# Substitutions in a helical minibinder against UPF0122 protein H8S62_02485

The starting design is a 68-residue minibinder that rests its first and third helices against UPF0122 protein H8S62_02485 from Eubacteriales. Every structure and every change in binding described here is a prediction, not a measurement.

Target sequence, possibly one domain of the protein: MKNQAFRMALLFDFYGDMLTDRQKEFFDLYYNEDLSLSEIAENYGITRQGVRDVIVRAEGIMQELEDKTGIIRRFQRMQEQFSDIERAADGILAINSEHSYDSDIETLATEIKDAVSLMKQE

Starting design: SKLKKEIRKLLPKLEKLLKFAGYSEEAIEKLIAELSEYIEEADEDDDIDSFIEKIFEQLDVLAEEQNQ

The predicted pose of the binder on its target:
Amino acid sequence: MKNQAFRMALLFDFYGDMLTDRQKEFFDLYYNEDLSLSEIAENYGITRQGVRDVIVRAEGIMQELEDKTGIIRRFQRMQEQFSDIERAADGILAINSEHSYDSDIETLATEIKDAVSLMKQE
Amino acid sequence: SKLKKEIRKLLPKLEKLLKFAGYSEEAIEKLIAELSEYIEEADEDDDIDSFIEKIFEQLDVLAEEQNQ
């Protein structure tokens, strides 16, 4: 459940703007506001199955967009690479502080971390 | 017309998404033009789902062109 909810939130962050207003609203109520399908159906005067059909369609649209564009997959791969670089720079800083300290090495490793940190904000 | 208005709001959002995905500006412009023509020519047979499926078809074309 947590992994699915996280995955749905991630899809919505990248692709939610491609949904209709109704699809966004039902998706948001269900996944972010934690309303049940029955509660949404009651509020909108439609059947529970009607609500489910809207949400399932929204999920399918976002998943198909990801299948065809791969934006999330590429973004996640890139974030993993950035984390690896940060970890290596932290290792350099740790070794430098534990041995013959060199302020030039500290500066360079810190510059690497700063650059990666800016890239991760994107 | 209400449906067409909602569908037209999707075009700039799709363009932004494709720029983020790394497609060339020329490829994006071609795709947007095809979708715009589709919207203007289809009346009684068009609904939001038909337009979404057209987007998926055009994304397949885009992906195939990029793999050549």
């Amino acid at each position: 459940m947590k992994n699915q909810a996280f995955r749905m939130a991630l899809l919505f962050d990248f692709y939610g703007d491609m949904l209709t207003d109704r699809q966004k609203e039902f998706f948001d109520l269900y996944y972010n506001e934690d309303l049940s399908l029955s509660e949404i159906a009651e509020n909108y005067g439609i059947t529970r199955q009607g609500v489910r059909d809207v949400i399932v369609r929204a999920e399918g649209i976002m998943q198909e967009l990801e299948d065809k564009t791969g934006i999330i997959r590429r973004f996640q791969r890139m974030q993993e690479q950035f984390s690896d670089i940060e970890r290596a720079a932290d290792g350099i800083l740790a070794i430098n502080s534990e041995h013959s300290y060199d302020s030039d090495i500290e500066t360079l490793a810190t510059e690497i971390k700063d650059a990666v940190s800016l890239m991760k904000q994107e | 017309s209400k449906l067409k208005k909602e569908i037209r709001k999707l075009l700039p959002k799709l363009e932004k998404l494709l720029k983020f995905a790394g497609y060339s500006e020329e490829a994006i412009e071609k795709l947007i033009a095809e979708l715009s023509e589709y919207i203007e020519e289809a009346d009684e047979d068009d609904d939001i789902d038909s337009f979404i499926e057209k987007i998926f078809e055009q994304l397949d074309v885009l992906a195939e062109e990029q793999n050549q």

On binder helix 1, Leu10, Leu14 and Leu17 gather around target Met18, while Phe20 and Ala21 lie against target Ile71. On helix 3, Ile52, Phe56 and Leu59 cover the target surface from Ile61 to Lys68. Binder Asp49 and Glu53 form salt bridges with target Arg57, and binder Asp60 forms one with target Lys68.

Each candidate is compared with the template, the best design so far.

## 1. A63I

Binder Ala63, on helix 3, has no steady contact with the target. With isoleucine there, computed binding is essentially unchanged, and the template stays. Ile63 reaches target Lys68, but this contact alone appears to add little.

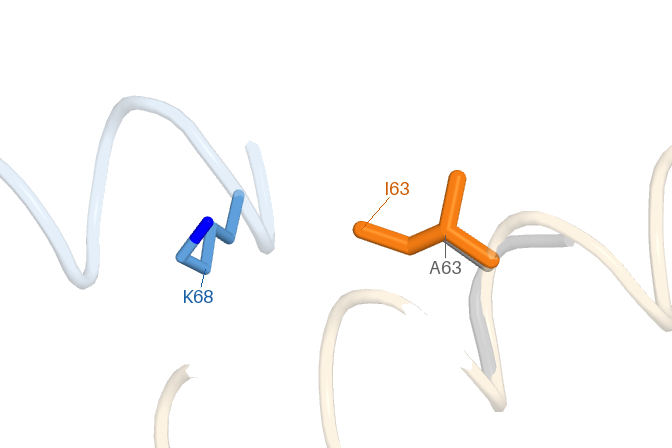
A63I beside target Lys68, with the old side chain gray, the new one orange and target residues blue. The close-ups each come from a single predicted structure, whose polar contacts are dashed; some don't hold up in repeat predictions, and the text doesn't count them.

## 2. I48M

Ile48, on binder helix 3, rests against Thr20 in a target loop. Computed binding goes up, and this candidate becomes the template. Met48 keeps that contact, and binder Asp60 now also packs against target Lys68. A flexible, unbranched side chain may settle against the loop more easily.

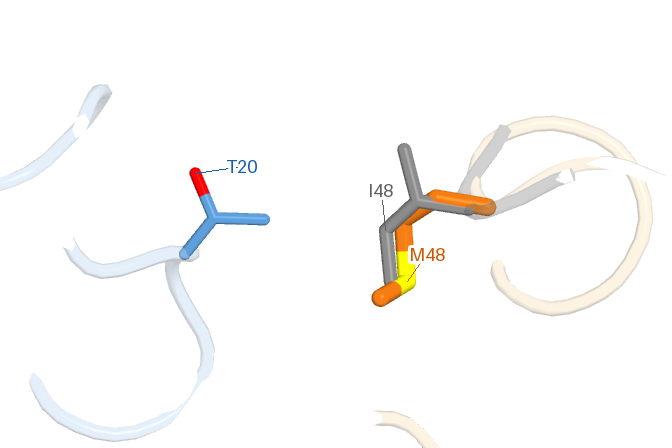
I48M with target Thr20.

## 3. A21S, Y23F and A63I

Binder Ala21 touches target Ile71 and makes a backbone hydrogen bond to Arg74. Tyr23, in a binder loop, grazes target Lys68 and Thr69, while Ala63 has no steady partner. Together the substitutions raise computed binding, and all three enter the template.

Ser21 keeps Ile71 without the hydrogen bond, Phe23 remains peripheral, and Ile63 meets Lys68. Binder Phe20 loses target Phe14. These contacts do not explain the gain. A63I alone was neutral earlier, which hints at the other substitutions or the combination.

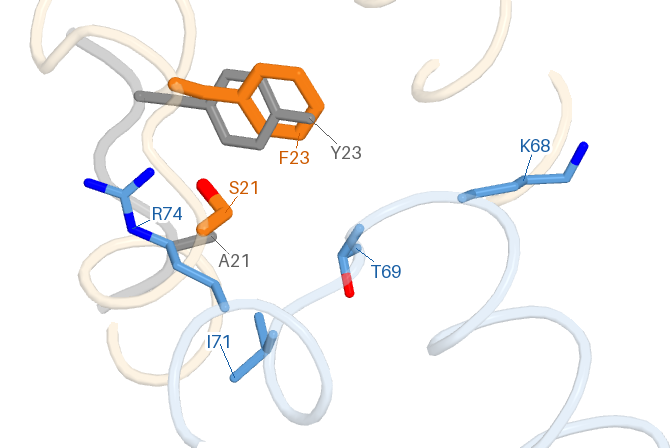
A21S and Y23F with target Lys68, Thr69, Ile71 and Arg74.

## 4. F56W

Binder Phe56 lies among target Ile61, Glu64, Leu65 and Lys68. Tryptophan lowers computed binding and is not kept. It touches the same residues, but the salt bridge from binder Glu53 to target Arg57 disappears. The larger ring may nudge helix 3 out of position.

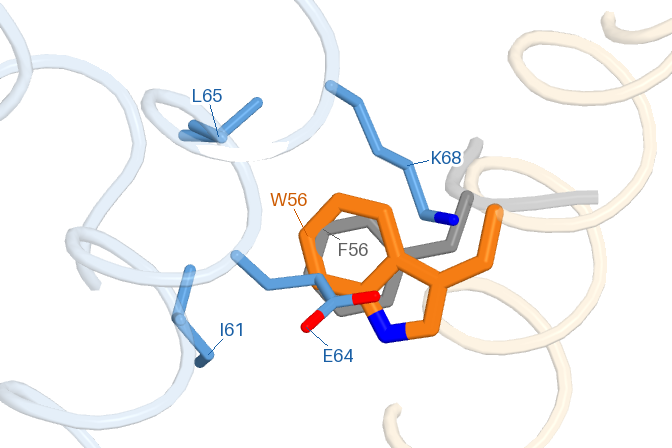
F56W among target Ile61, Glu64, Leu65 and Lys68.

## 5. L59K

Leu59, on binder helix 3, packs against target Lys68 and Thr69. Computed binding drops sharply, and the template stands. The candidate cannot be placed reliably on the target. Lysine would replace a nonpolar contact with a positive charge beside Lys68, a likely source of repulsion.

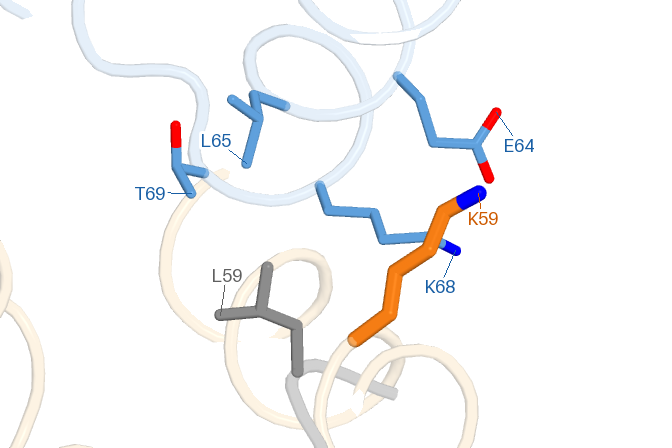
L59K laid onto the template's pose, with target Glu64, Leu65, Lys68 and Thr69.

## 6. K13S, F20I and F23L

Binder Lys13 lies against target Asp17, near the like charge of Lys24. Binder Phe20 contacts target Ile71, and Phe23 skims Lys68 and Thr69. Computed binding goes down, so the set is dropped.

Ser13 and Ile20 keep their packing partners, and binder Ile20 and Ser21 gain backbone hydrogen bonds to target Arg74. Binder Glu6 reaches target Thr20, and binder Lys9 pairs with target Asp21. However, Leu23 has no steady contact, and binder Leu59 loses Thr69. The added contacts may not make up for removing two aromatic rings.

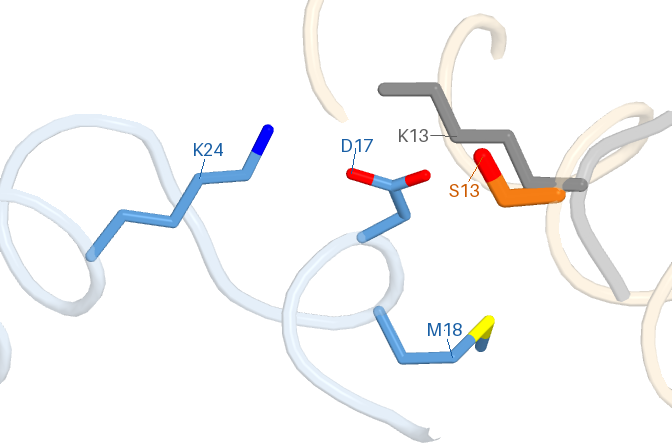
K13S with target Asp17, Met18 and Lys24.

## 7. L10P and F23N

Binder Leu10 sits on target Met18, and Phe23 lightly touches target Lys68 and Thr69. The pair sends computed binding far down and is discarded. Pro10 still meets Met18, while Asn23 has no steady partner. Proline lacks a backbone NH and may distort helix 1, though its effect cannot be separated from the loss of the ring at 23.

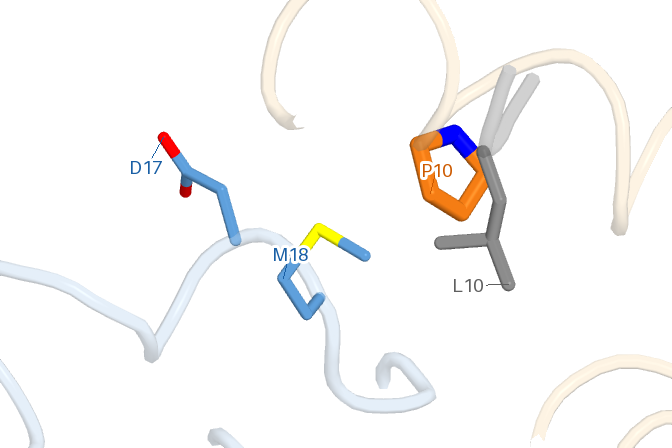
L10P with target Asp17 and Met18.

## 8. I52Q

Binder Ile52 packs against target Ile61. With glutamine, computed binding falls, leaving the template in place. Gln52 still reaches Ile61, but a polar amide is probably a poorer match for that hydrocarbon side chain.

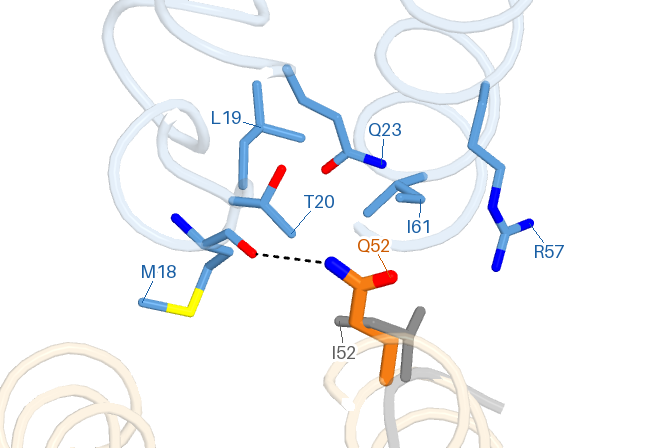
I52Q with target Met18, Leu19, Thr20, Gln23, Arg57 and Ile61.

## 9. K13Q, L14I and D49Y

Binder Lys13 contacts target Asp17, Leu14 contacts Met18, and Asp49 pairs with Arg57. A large fall in computed binding follows, and none of the substitutions is retained.

Gln13 only brushes Asp17 and Met18, while Ile14 stays on Met18. Tyr49 lies against Arg57 and hydrogen-bonds to target Gln23. Losing the salt bridge and loosening the Asp17 contact are both plausible costs.

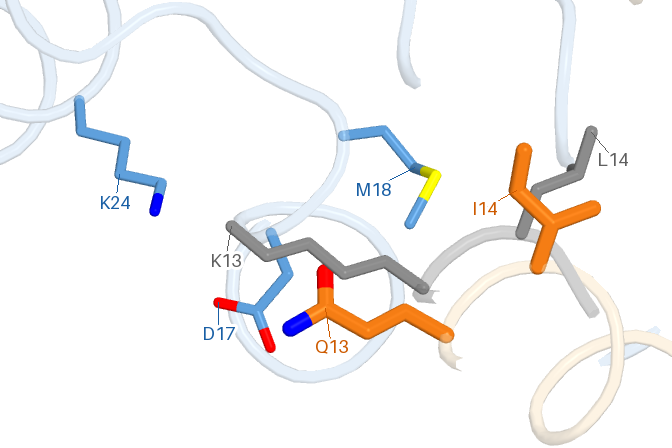
K13Q and L14I with target Asp17, Met18 and Lys24.

## 10. K13L, L14W and E53D

In the template, Lys13 and Leu14 meet target Asp17 and Met18, and Glu53 forms a salt bridge with target Arg57. Computed binding goes down steeply, and the template is unchanged.

Trp14 spans Met18 and target Leu65, but Leu13 hardly reaches Asp17, and binder Phe20 leaves target Ile71. Asp53 only grazes Arg57. Aspartate may be too short for the bridge, and tryptophan may displace helix 1.

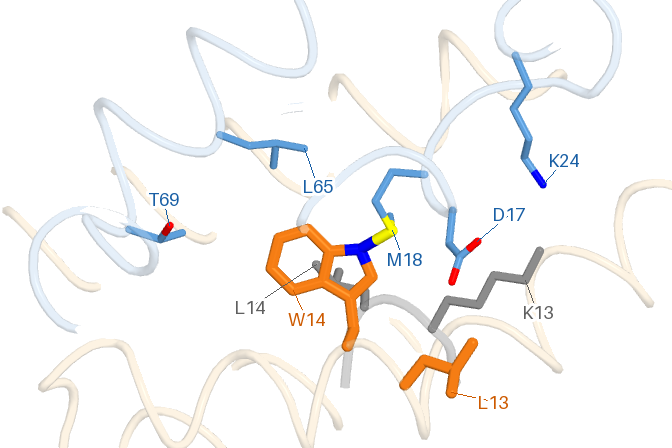
L14W and K13L with target Asp17, Met18, Lys24, Leu65 and Thr69.

## 11. L14W, S21L and F56D

Binder Leu14 rests on target Met18, Ser21 on Ile71, and Phe56 on the patch from Ile61 to Lys68. Computed binding is far lower, and the candidate is set aside. No dependable pose emerges. Aspartate at 56 would remove broad packing and put a negative charge near target Glu64, although the other substitutions may share the blame.

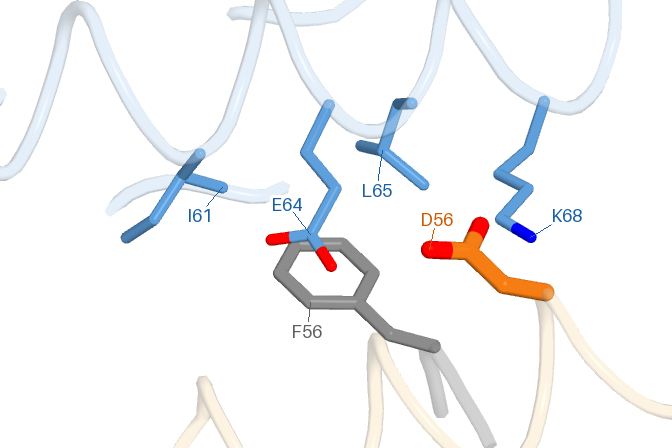
F56D with target Ile61, Glu64, Leu65 and Lys68.

## 12. I7M and L10K

On binder helix 1, Ile7 makes no steady target contact and Leu10 packs against target Met18. Computed binding rises, and the template takes both substitutions.

Met7 also lacks a steady contact. Lys10 keeps Met18 and adds hydrogen bonds to the backbone of target Asp17 and Leu19, where a helix gives way to a loop. Lysine suits such a spot because its hydrocarbon stem can pack while its amine reaches exposed carbonyls. This is the likelier source of the gain, though neither substitution is tested alone.

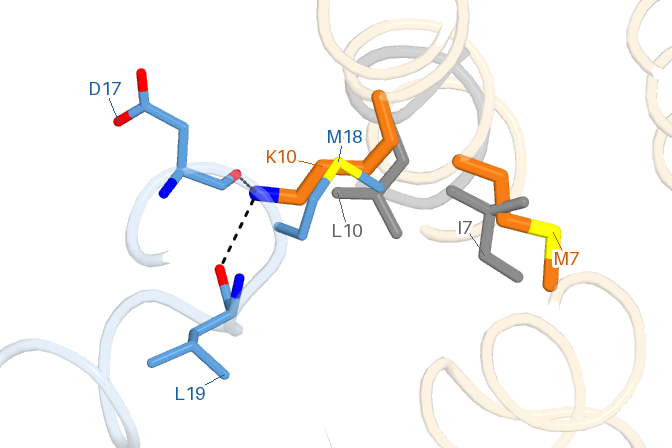
L10K and I7M with target Asp17, Met18 and Leu19.

## 13. S21Y

Ser21, at the end of binder helix 1, touches target Ile71. Tyrosine brings computed binding down, so serine stays. Tyr21 keeps Ile71 and adds target Phe14 and a backbone hydrogen bond to Arg74. The contacts do not account for the loss, but fitting the ring may strain the pose.

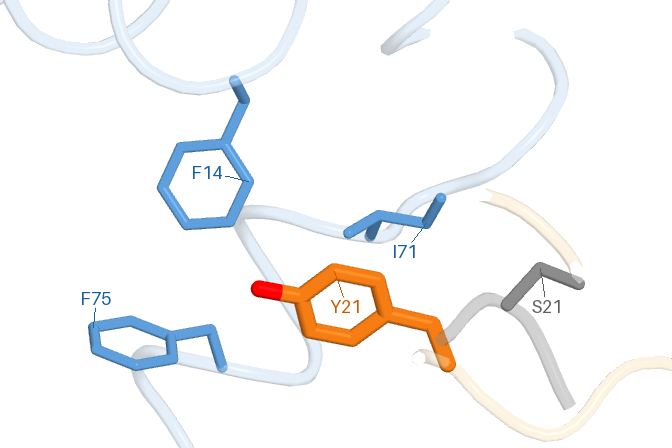
S21Y with target Phe14, Ile71 and Phe75, the old binder laid onto the new pose.

## 14. D49Y, D60Y and I63W

Binder Asp49 and Asp60 pair with target Arg57 and Lys68 respectively, and Ile63 lies against Lys68. Computed binding goes down by a wide margin, and the template holds.

Tyr49 hydrogen-bonds to target Gln23 and packs against Gln23, Arg57 and Ile61. Tyr60 rests on Lys68, while Trp63 finds no steady partner. The salt bridges are gone, including that of binder Glu53, and binder Phe56 loses Lys68. Aromatic packing seems a poor replacement for charge pairing here.

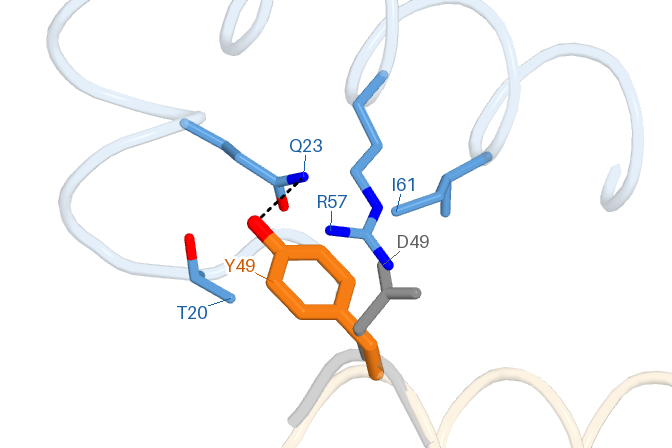
D49Y with target Thr20, Gln23, Arg57 and Ile61.

## 15. L17I, F20Y and I52L

Binder Leu17 contacts target Tyr15 and Ile71. Phe20 touches Ile71 and makes a backbone hydrogen bond to target Arg74, while Ile52 meets target Ile61. The combination lowers computed binding and is not carried forward.

Ile17 trades Ile71 for target Met18, Tyr20 loses the hydrogen bond, and Leu52 keeps Ile61. On binder helix 3, Met48 loses Thr20, Glu53 loses Arg57, and Phe56 loses Ile61. Even conservative changes of shape appear able to shift the whole fit.

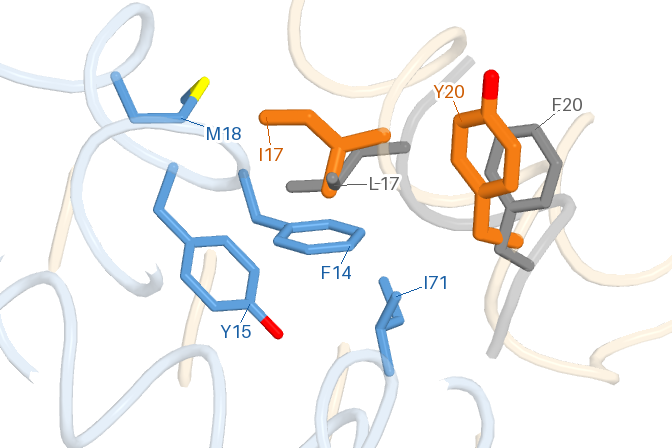
L17I and F20Y with target Phe14, Tyr15, Met18 and Ile71.

## 16. S21W and G22D

Binder Ser21 touches target Ile71, and Gly22, in the following loop, skims target Arg74. Computed binding declines, and the template is retained.

Trp21 lies against Arg74 instead of Ile71, and binder Phe20 gains target Phe75. Asp22 makes no steady contact despite the nearby arginine. Bulk at 21 may again be unhelpful, or the loop may need glycine's flexibility.

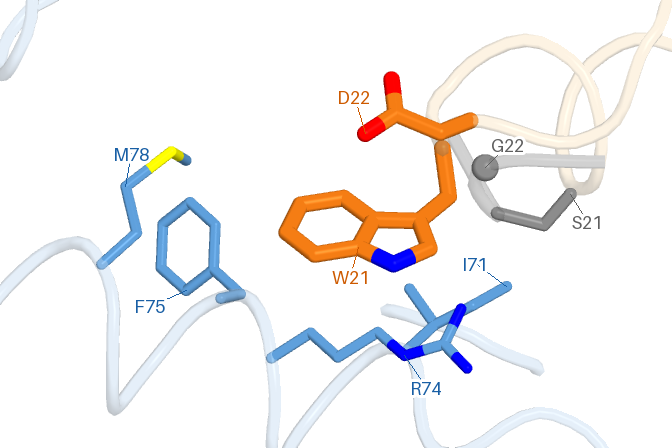
S21W and G22D with target Ile71, Arg74, Phe75 and Met78, the old binder laid onto the new pose.

## The resulting design

Candidate 12 is the best overall, carrying I7M, L10K, A21S, Y23F, I48M and A63I. Its computed binding is far above that of the starting design, and its interface is predicted with confidence.

Final sequence: SKLKKEMRKKLPKLEKLLKFSGFSEEAIEKLIAELSEYIEEADEDDDMDSFIEKIFEQLDVLIEEQNQ

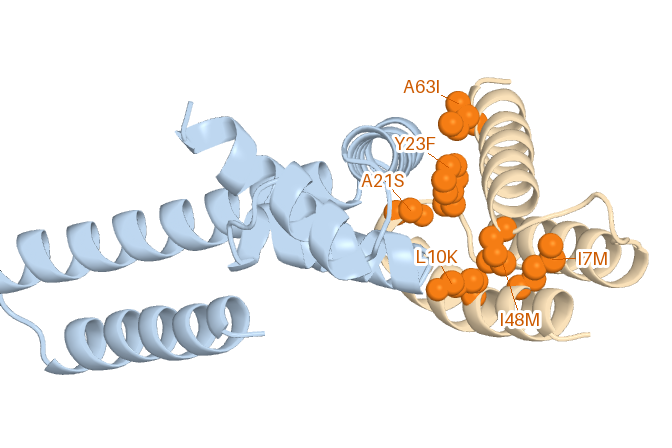
The whole final complex, with the target pale blue, the binder pale orange and side chains that differ from the start as orange spheres.

## What this target wants from a binder

On binder helix 3, the predictions favor a nonpolar core: methionine at 48 against target Thr20, isoleucine at 52 against Ile61, phenylalanine at 56 across Ile61 to Lys68, and leucine at 59 against Lys68 and Thr69. They also favor keeping binder Asp49, Glu53 and Asp60 opposite target Arg57 and Lys68, although these acids are only changed in combinations.

On helix 1, the favored arrangement has Lys10 reaching the target backbone, Lys13 against Asp17, and Leu14 on Met18. Binder Leu17, Phe20 and a small residue at 21 surround target Ile71. Much of this evidence also comes from grouped substitutions.

The predictions argue against lysine at 59, glutamine at 52, tryptophan at 56 and large rings at 21. Less directly, they discourage proline in helix 1 and trading the acids for aromatics. Added contacts alone do not ensure better computed binding, and the favored designs preserve both the nonpolar fit and the salt bridges beside it.